Designing a minibinder against a Blattabacterium cuenoti 4'-phosphopantetheinyl transferase family protein

Target sequence: MSRNKKKIFYDKNRKPFLMDPKKYISFSHSYERTAVAVSCSKIGIDIERVRTDKKIITIQQRFIRKDESIFILPNYEEDYLHIIWGIKESLYKLVGGLYYSFINHYKVSPFYLHKEDCVSCWIINNSHSQKFSAFYKKIENHYLVYIIDK

Starting binder, 72 residues: QKIIESYGEIYIIILSENYLIQAIKRKKKKKKKKKGPKSEKEELKKEFKEVIEEVAEYGAEALDERQRRRRQ

Modelled complex:
């Protein structure tokens, strides 16, 4: 009985869950680091290594909205891109993969790097928008982002 | 190397590759290593998942203790 409560299962959208209905899990793996999050609230977490080839810059058109590009400071472009990417990955995980377009379904509000560790972000569909708070931290050569649905 | 962070209503653990490798080795030693018909790759995935489950259990218990203290 107690062993089954700690086991990780996957739903139809490949989202991990625990048998304990009062606990939520999310995890992410990138290169040499793994982040594991547990909470009493719904969560999404993402950890990504900063690549030496700076691929995030070359693929930004896949996930950056026009209203997001206007607040990306040129001297901190890679930092902003990694944080916005991590936010959208975390939102995607939070909702269990329901919304697939990082441009159309997810929006990050303007934020000033190094002023706050908390960023407003949104899931947007045709009928609704829902606001969340994302937290980010740089850990050596990785970015960690997580979101709690309170 | 194991890094543990706790942020209010969430428990986050950041695991290093070295920690994962050593934790998997300890589990294999205790289970008296068996090599069934499955590939070594599939066995590694199972052991990795078991390590993640143990880490998540510690986080879940930490959240329960925090909740109990607030109710008192």
């Amino acid at each position: 009985m107690s062993r089954n409560k700690k086991k990780i299962f996957y739903d139809k959208n490949r989202k991990p869950f625990l048998m304990d209905p009062k606990k939520y899990i999310s995890f992410s793996h990138s290169y040499e680091r793994t982040a594991v999050a547990v909470s009493c609230s719904k969560i999404g977490i993402d950890i990504e290594r900063v690549r030496t080839d700076k691929k995030i810059i070359t693929i930004q058109q896949r996930f950056i909205r026009k209203d997001e590009s206007i607040f990306i400071l040129p001297n901190y472009e890679e930092d902003y891109l990694h944080i916005i990417w991590g936010i959208k990955e975390s939102l995607y995980k939070l909702v269990g993969g329901l919304y697939y377009s990082f441009i159309n379904h997810y929006k990050v509000s303007p934020f000033y790097l190094h002023k706050e560790d908390c960023v407003s972000c949104w899931i947007i569909n045709n009928s609704h928008s829902q606001k969340f708070s994302a937290f980010y931290k740089k850990i050596e050569n990785h970015y960690l982002v997580y979101i709690i649905d309170k | 190397q194991k890094i543990i962070e706790s942020y209010g209503e969430i428990y986050i653990i950041i695991l290093s590759e070295n920690y994962l490798i050593q934790a998997i080795k300890r589990k294999k030693k205790k289970k008296k290593k068996k090599k069934g018909p499955k590939s070594e790759k599939e066995e590694l995935k199972k052991e990795f998942k078991e390590v993640i489950e143990e880490v998540a259990e510690y986080g879940a218990e930490a959240l329960d203790e925090r909740q109990r203290r607030r109710r008192q």

The site lay on a β-sheet of the target. The binder's second strand paired, backbone to backbone, with the target strand carrying Thr34, Val36 and Val38. Its second helix lay over the target's Phe27, Val36 and Val38 and reached loop residues Ile8 and Lys23.

Every statement about binding here rests on a computed assessment of a predicted structure, not on a measurement. Each variant was made from the best design so far, the incumbent, and compared with it. Its mutations, always in the binder, were kept only if it became the new incumbent.

The first variant, Ile10→Val with Ile12→Lys, was predicted to bind much more weakly. Ile10 had rested on the target's Ala37, Ser39, Tyr146 and Ile148, and Ile12 on its Ile45 and Tyr146. The variant could not be placed on the target with confidence. Putting a charged lysine into that nonpolar patch was the likelier cause.

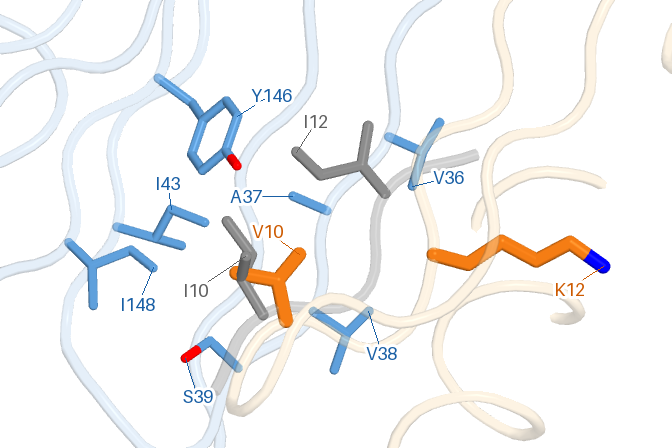
Ile10→Val and Ile12→Lys near target Ala37, Ser39, Tyr146 and Ile148, with old side chains gray, new ones orange and target residues blue. The close-ups each come from a single predicted structure, whose polar contacts are dashed; the description keeps to bonds found in a majority of the models.

With Tyr11→Val and Ser16→Thr, predicted binding was stronger, and this became the incumbent. Val11 kept the backbone hydrogen bonding to target Val38, Thr16 grazed target Glu32 and Arg33, and the binder's Leu15 now packed against target Thr34. Both new residues are β-branched and favor strands, so they may have steadied the pairing.

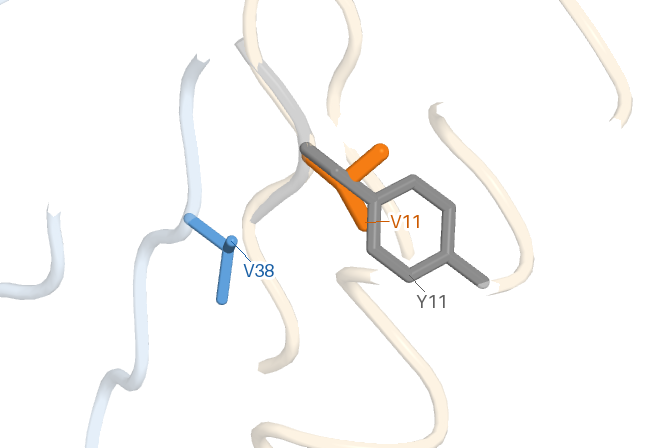
Tyr11→Val beside target Val38.

Ile14→Val with Asp64→Asn left predicted binding about the same. Valine brushed the same target residues as isoleucine, including Ala35 and Leu144. Asn64 replaced a salt bridge to target Lys23 with a hydrogen bond, and the binder's Lys49 and Ile52 lost contact with target Ile8, all at no apparent net cost.

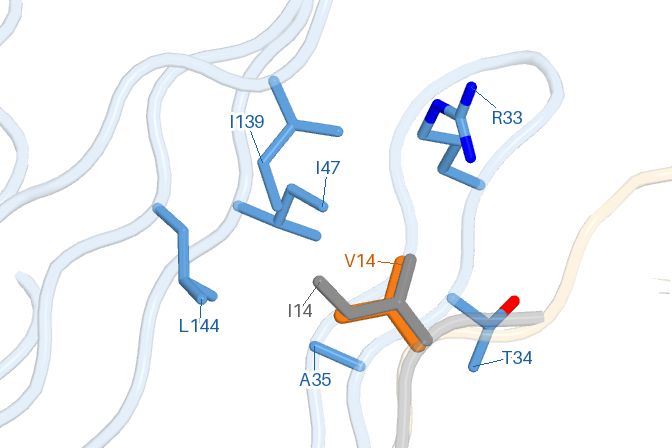
Ile14→Val near target Arg33, Ala35, Ile47 and Leu144.

The variant carrying Ile10→Ala and Ala60→Ser was predicted to bind more tightly and took over as incumbent. Ala10 retained only target Ser39 among its packing partners, while Ser60, like alanine, lightly touched target Lys23 and Val38. The binder's Glu9 gained backbone pairing with target Cys40. Perhaps the smaller residue at 10 let the strand settle closer.

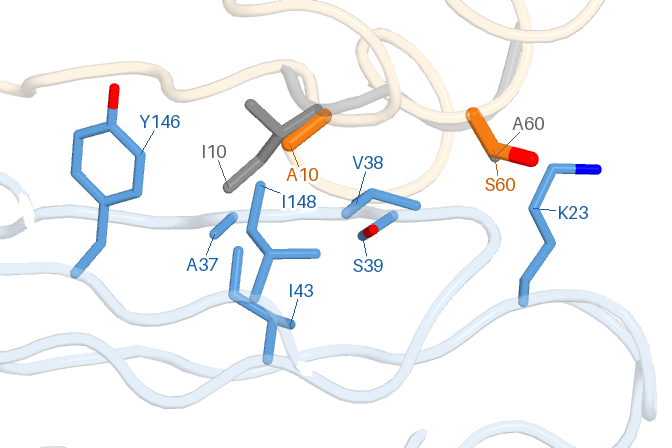
Ile10→Ala and Ala60→Ser with target Lys23, Val38, Ser39 and Tyr146.

Leu63→Phe and Gln67→Lys made predicted binding much weaker. Leu63 had fitted against the target's Lys23, Ser39 and Cys40, but phenylalanine kept only Cys40, and Lys67 lost glutamine's faint contact with that cysteine. The binder's Glu9 also lost its pairing with Cys40. The rigid ring may have fitted poorly and disturbed the neighboring strand.

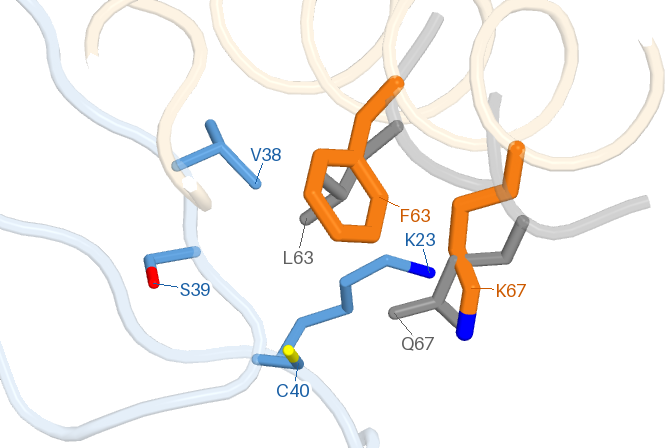
Leu63→Phe and Gln67→Lys near target Lys23, Ser39 and Cys40.

Glu17→Asn with Val55→Tyr was also predicted to bind much more weakly. Asn17 preserved the contacts with target Glu32 and added a hydrogen bond to the backbone of target Tyr31. Tyr55, however, lost valine's packing on target Val36, and the binder's Ile52 left target Phe27. This suggested that tyrosine was too bulky to sit between helix and sheet.

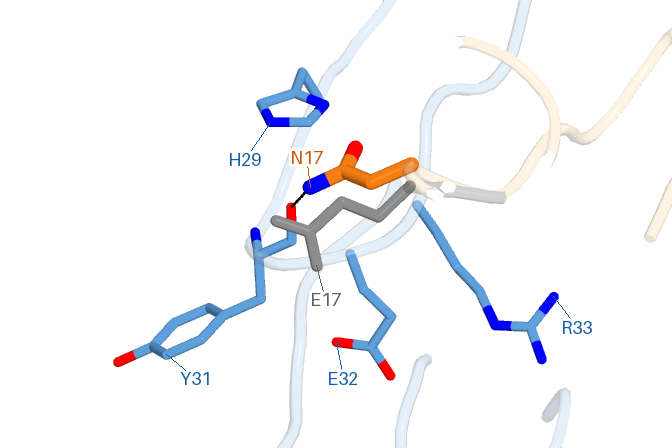
Glu17→Asn beside target Tyr31 and Glu32.

Predicted binding was weaker with Glu9→Asp and Glu53→Asp, each of which shortened an acidic side chain. Asp9 kept its backbone bonds but no longer reached target Ser41 or Lys150. Asp53 still bonded to the backbone of target Ile8 but stopped packing against that residue. Lost reach at either position could have been responsible.

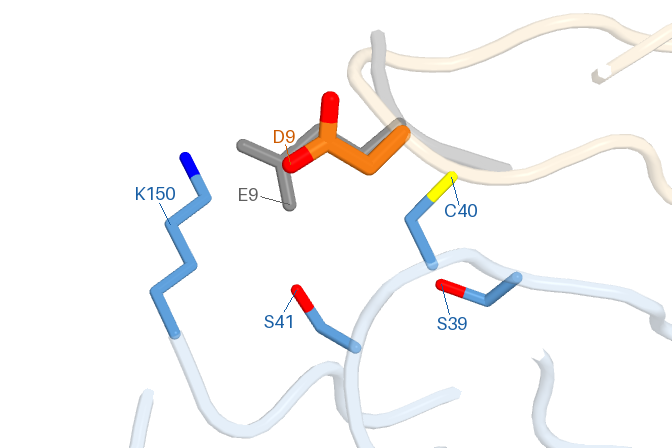
Glu9→Asp with target Ser39, Cys40, Ser41 and Lys150.

Val11→Trp with Ala56→Met was predicted to bind more weakly. Trp11 kept the pairing with target Val38, and methionine packed against the target's Ile8, Ile25, Phe27, Val36 and Val38, a patch alanine had only skimmed. Yet the binder's Glu9, Leu15 and Lys49 lost contacts. The added bulk may have strained the fit despite the new packing.

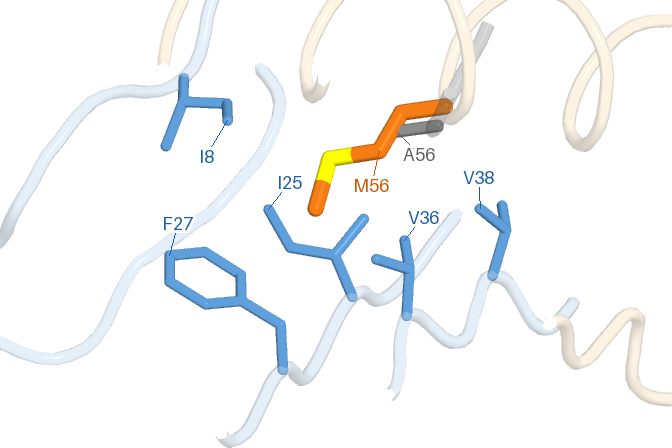
Ala56→Met among target Ile8, Ile25, Phe27, Val36 and Val38.

For Ile12→Leu with Asp64→Asn, predicted binding was weaker. Leucine kept target Ala37 and Tyr146 but lost Ile45, and Asn64 again hydrogen-bonded to target Lys23. Since Asn64 had been tolerated in an earlier pair, suspicion fell on position 12, where side-chain shape seemed to matter as well as hydrophobicity.

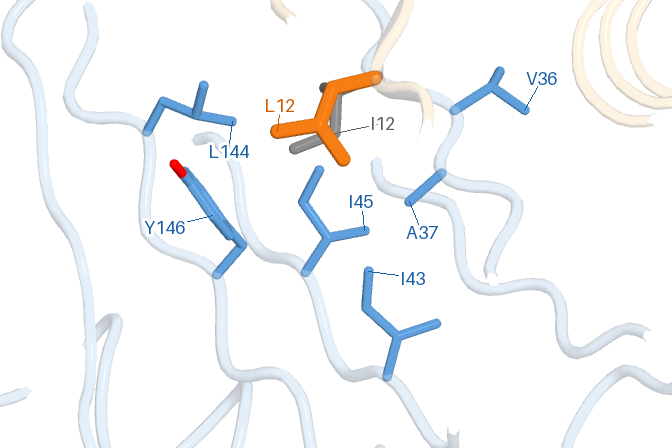
Ile12→Leu near target Ala37, Ile45 and Tyr146.

Glu54→Asp and Arg66→Ile gave stronger predicted binding and a new incumbent. Neither original residue had a steady target contact, nor did Ile66, but Asp54 formed a salt bridge with target Lys6. The binder's Glu9 traded bonds to target Cys40 and Ser41 for a salt bridge with Lys150, and its Ser6 and Ser60 gained hydrogen bonds to target Tyr146 and Lys23, respectively. Better charge pairing with this lysine-rich rim was a plausible explanation.

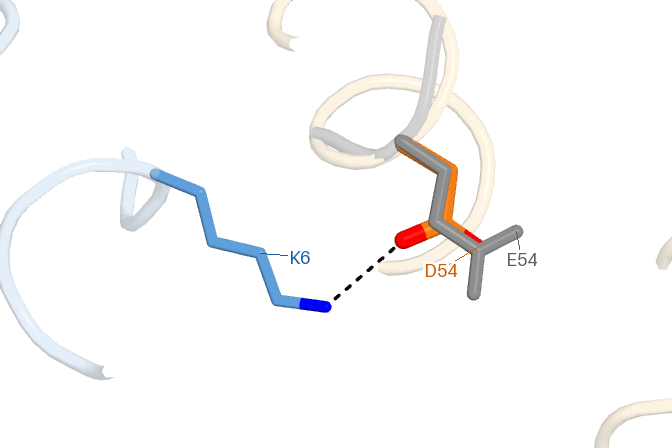
Glu54→Asp beside target Lys6.

Glu5→Leu with Glu17→Arg made no appreciable difference to predicted binding. Leu5 grazed target Lys137 and Leu144, where glutamate no longer had a steady contact. Arg17 kept the backbone bonding and packing with target Glu32. Reversing a charge may matter little where the backbone does much of the work.

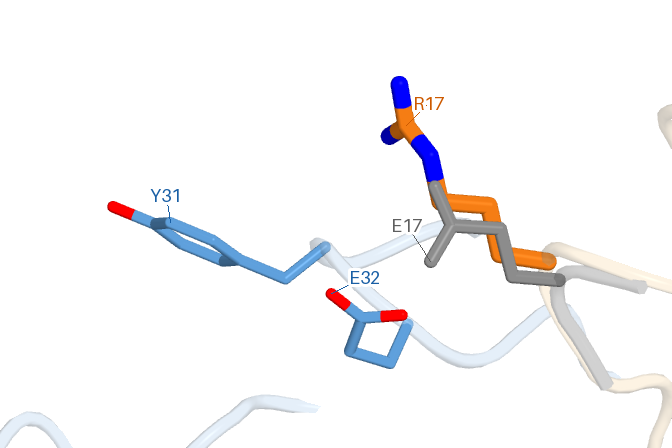
Glu17→Arg with target Tyr31 and Glu32.

The combination of Glu53→Asp and Glu57→Ala was predicted to bind more weakly. Ala57 still lay against target Lys6, but Asp53 again gave up packing on target Ile8. The binder's Lys49 and Ile52 did likewise, and Asp54 lost its salt bridge, suggesting a shift between the helix and this part of the target.

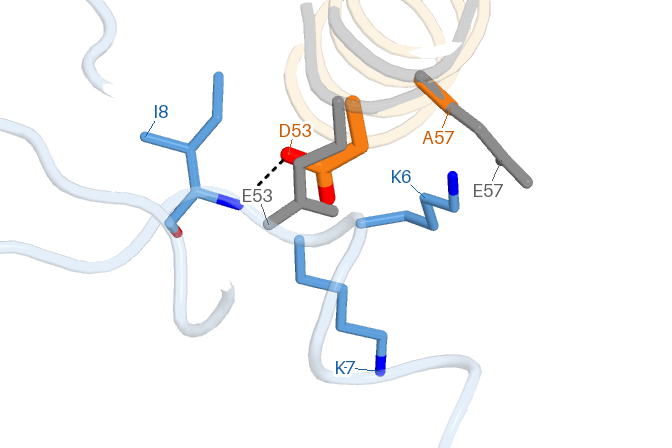
Glu53→Asp and Glu57→Ala with target Lys6, Lys7 and Ile8.

When Phe48→Tyr accompanied Glu57→Ala, predicted binding was essentially unchanged. Tyr48 made only glancing new contacts with target His29 and Thr34, and Ala57 still met target Lys6. The charge at 57 therefore looked dispensable, which pointed to Asp53 as the problem in the preceding variant.

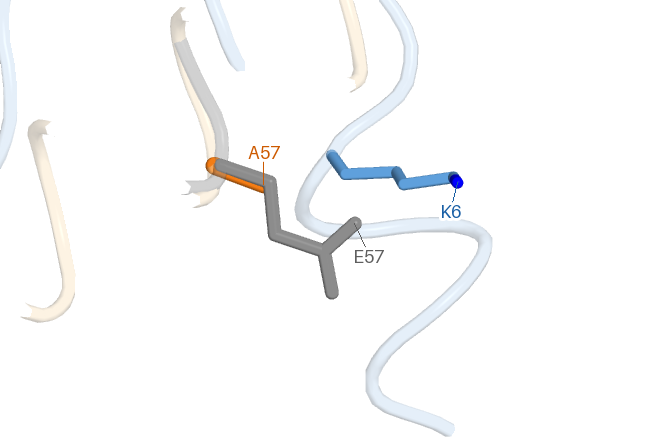
Glu57→Ala beside target Lys6.

Lys35→Asp with Glu53→Asp weakened predicted binding. Binder position 35, in a loop, had no steady target contact before or after. Asp53 kept its bond to the backbone of target Ile8 but packed on neither Lys7 nor Ile8, and Asp54's salt bridge disappeared again. Three different pairings now implicated aspartate at 53, probably because it was too short.

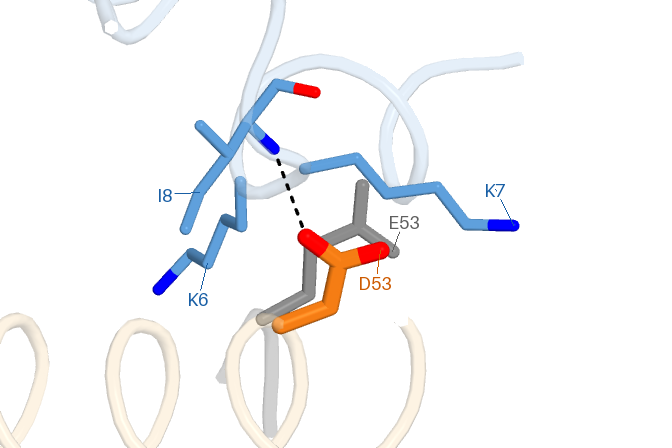
Glu53→Asp near target Lys6, Lys7 and Ile8.

Ser6→Lys with Phe48→His was predicted to bind more weakly. The binder's Ser6 had packed against and hydrogen-bonded to target Tyr146, and lysine did neither. Position 48 had no steady target contact either way. Losing the serine may have mattered, though histidine could also have unsettled the binder's own fold.

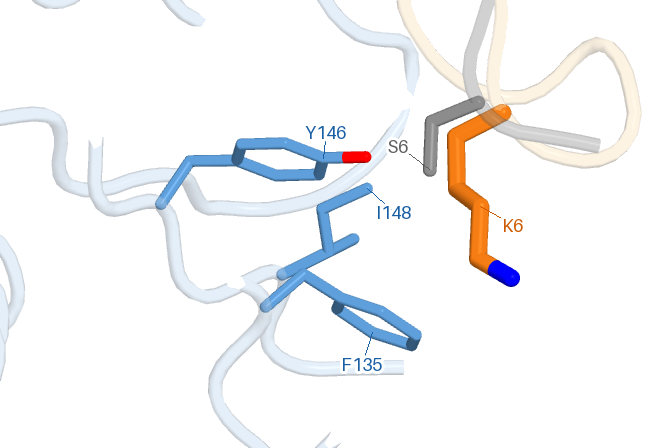
Ser6→Lys near target Phe135, Tyr146 and Ile148.

Predicted binding held level with Glu17→Arg and Gly59→Ala. Arginine again preserved the contacts with target Glu32. Alanine's methyl group packed on target Val38, which glycine had only grazed, but this small addition brought no evident gain.

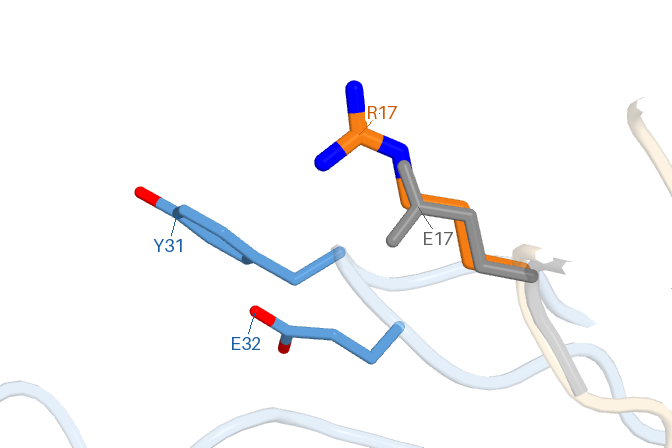
Glu17→Arg beside target Tyr31 and Glu32.

Glu53→Tyr with Ser60→Ile was predicted to bind about as tightly as the incumbent. Tyr53 left target Lys7 and Ile8, instead bonding to the backbone of target Asn4 and packing on Lys5. Ile60 exchanged a hydrogen bond to target Lys23 for packing on Lys23 and Val38. The new contacts may have offset those lost.

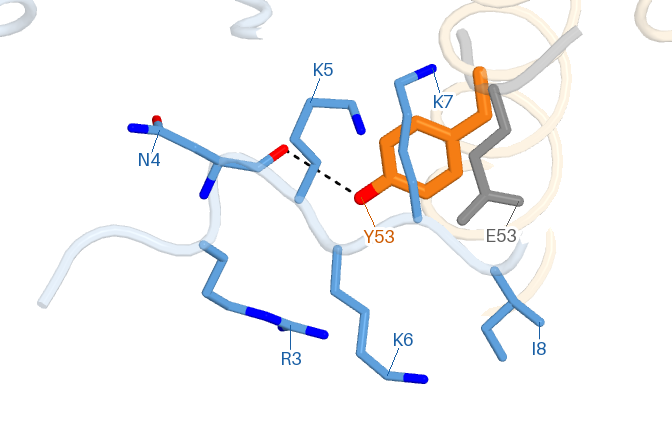
Glu53→Tyr along the target segment from Arg3 to Ile8.

With Leu15→Thr and Glu53→Gln, predicted binding was much weaker. Thr15 kept its backbone pairing with target Thr34 but lost the packing there. Gln53 retained glutamate's contacts and added a bond to the backbone of target Lys6, while the binder's Lys49 and Ile52 lost target Ile8. Removing leucine's nonpolar bulk or glutamate's charge could have contributed, but the contacts did not explain so large a drop.

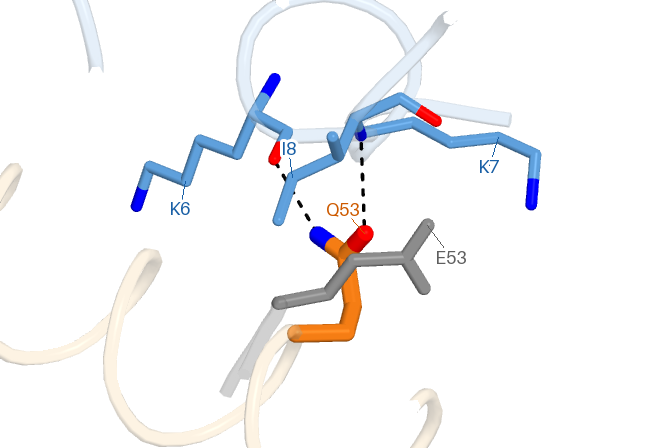
Glu53→Gln with target Lys6, Lys7 and Ile8.

Ala56→Asp with Glu57→Asp was predicted to bind much more weakly, and no reliable bound arrangement emerged. Glu57 had lain against target Lys6 but had tolerated alanine. Ala56 had faced the target's Ile25, Val36 and Val38, so burying a carboxylate there was the more probable cause.

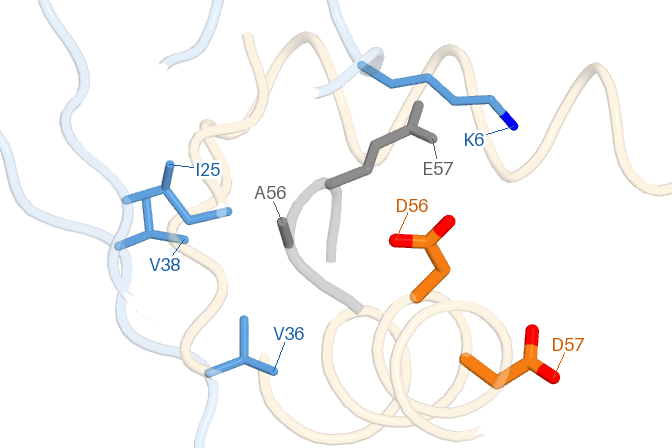
Ala56→Asp and Glu57→Asp laid onto the incumbent's pose, near target Lys6, Ile25, Val36 and Val38.

The best design overall carried Ile10→Ala, Tyr11→Val, Ser16→Thr, Glu54→Asp, Ala60→Ser and Arg66→Ile. It was predicted to bind much more tightly than the starting binder, with a confidently modelled interface.

Final sequence: QKIIESYGEAVIIILTENYLIQAIKRKKKKKKKKKGPKSEKEELKKEFKEVIEDVAEYGSEALDEIQRRRRQ

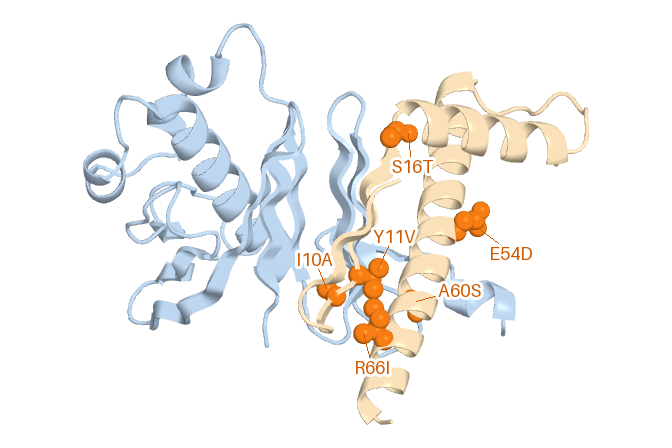
The whole final complex, with the target pale blue, the binder pale orange and side chains that differ from the start as orange spheres.

For this target, the predictions favor a binder strand whose residues 11, 13, 15 and 17 pair with the backbone of target Val38, Val36, Thr34 and Glu32. Along it, they favor a small residue at 10, valine at 11, isoleucine at 12 against target Ile45 and Tyr146, and leucine at 15. On the helix, they favor Ile52, Val55, Ala56 and Leu63, modest nonpolar side chains that fit over the sheet. At the rim, they favor binder Glu9 and Asp54 opposite target Lys150 and Lys6, Ser6 beside target Tyr146, and Glu53 reaching target Lys7 and Ile8.

Because mutations came in pairs, these individual preferences remain inferences. With that caution, the predictions argue against charge at binder positions 12 and 56, bulky replacements at 55, 56 and 63, and shortening Glu53 to aspartate.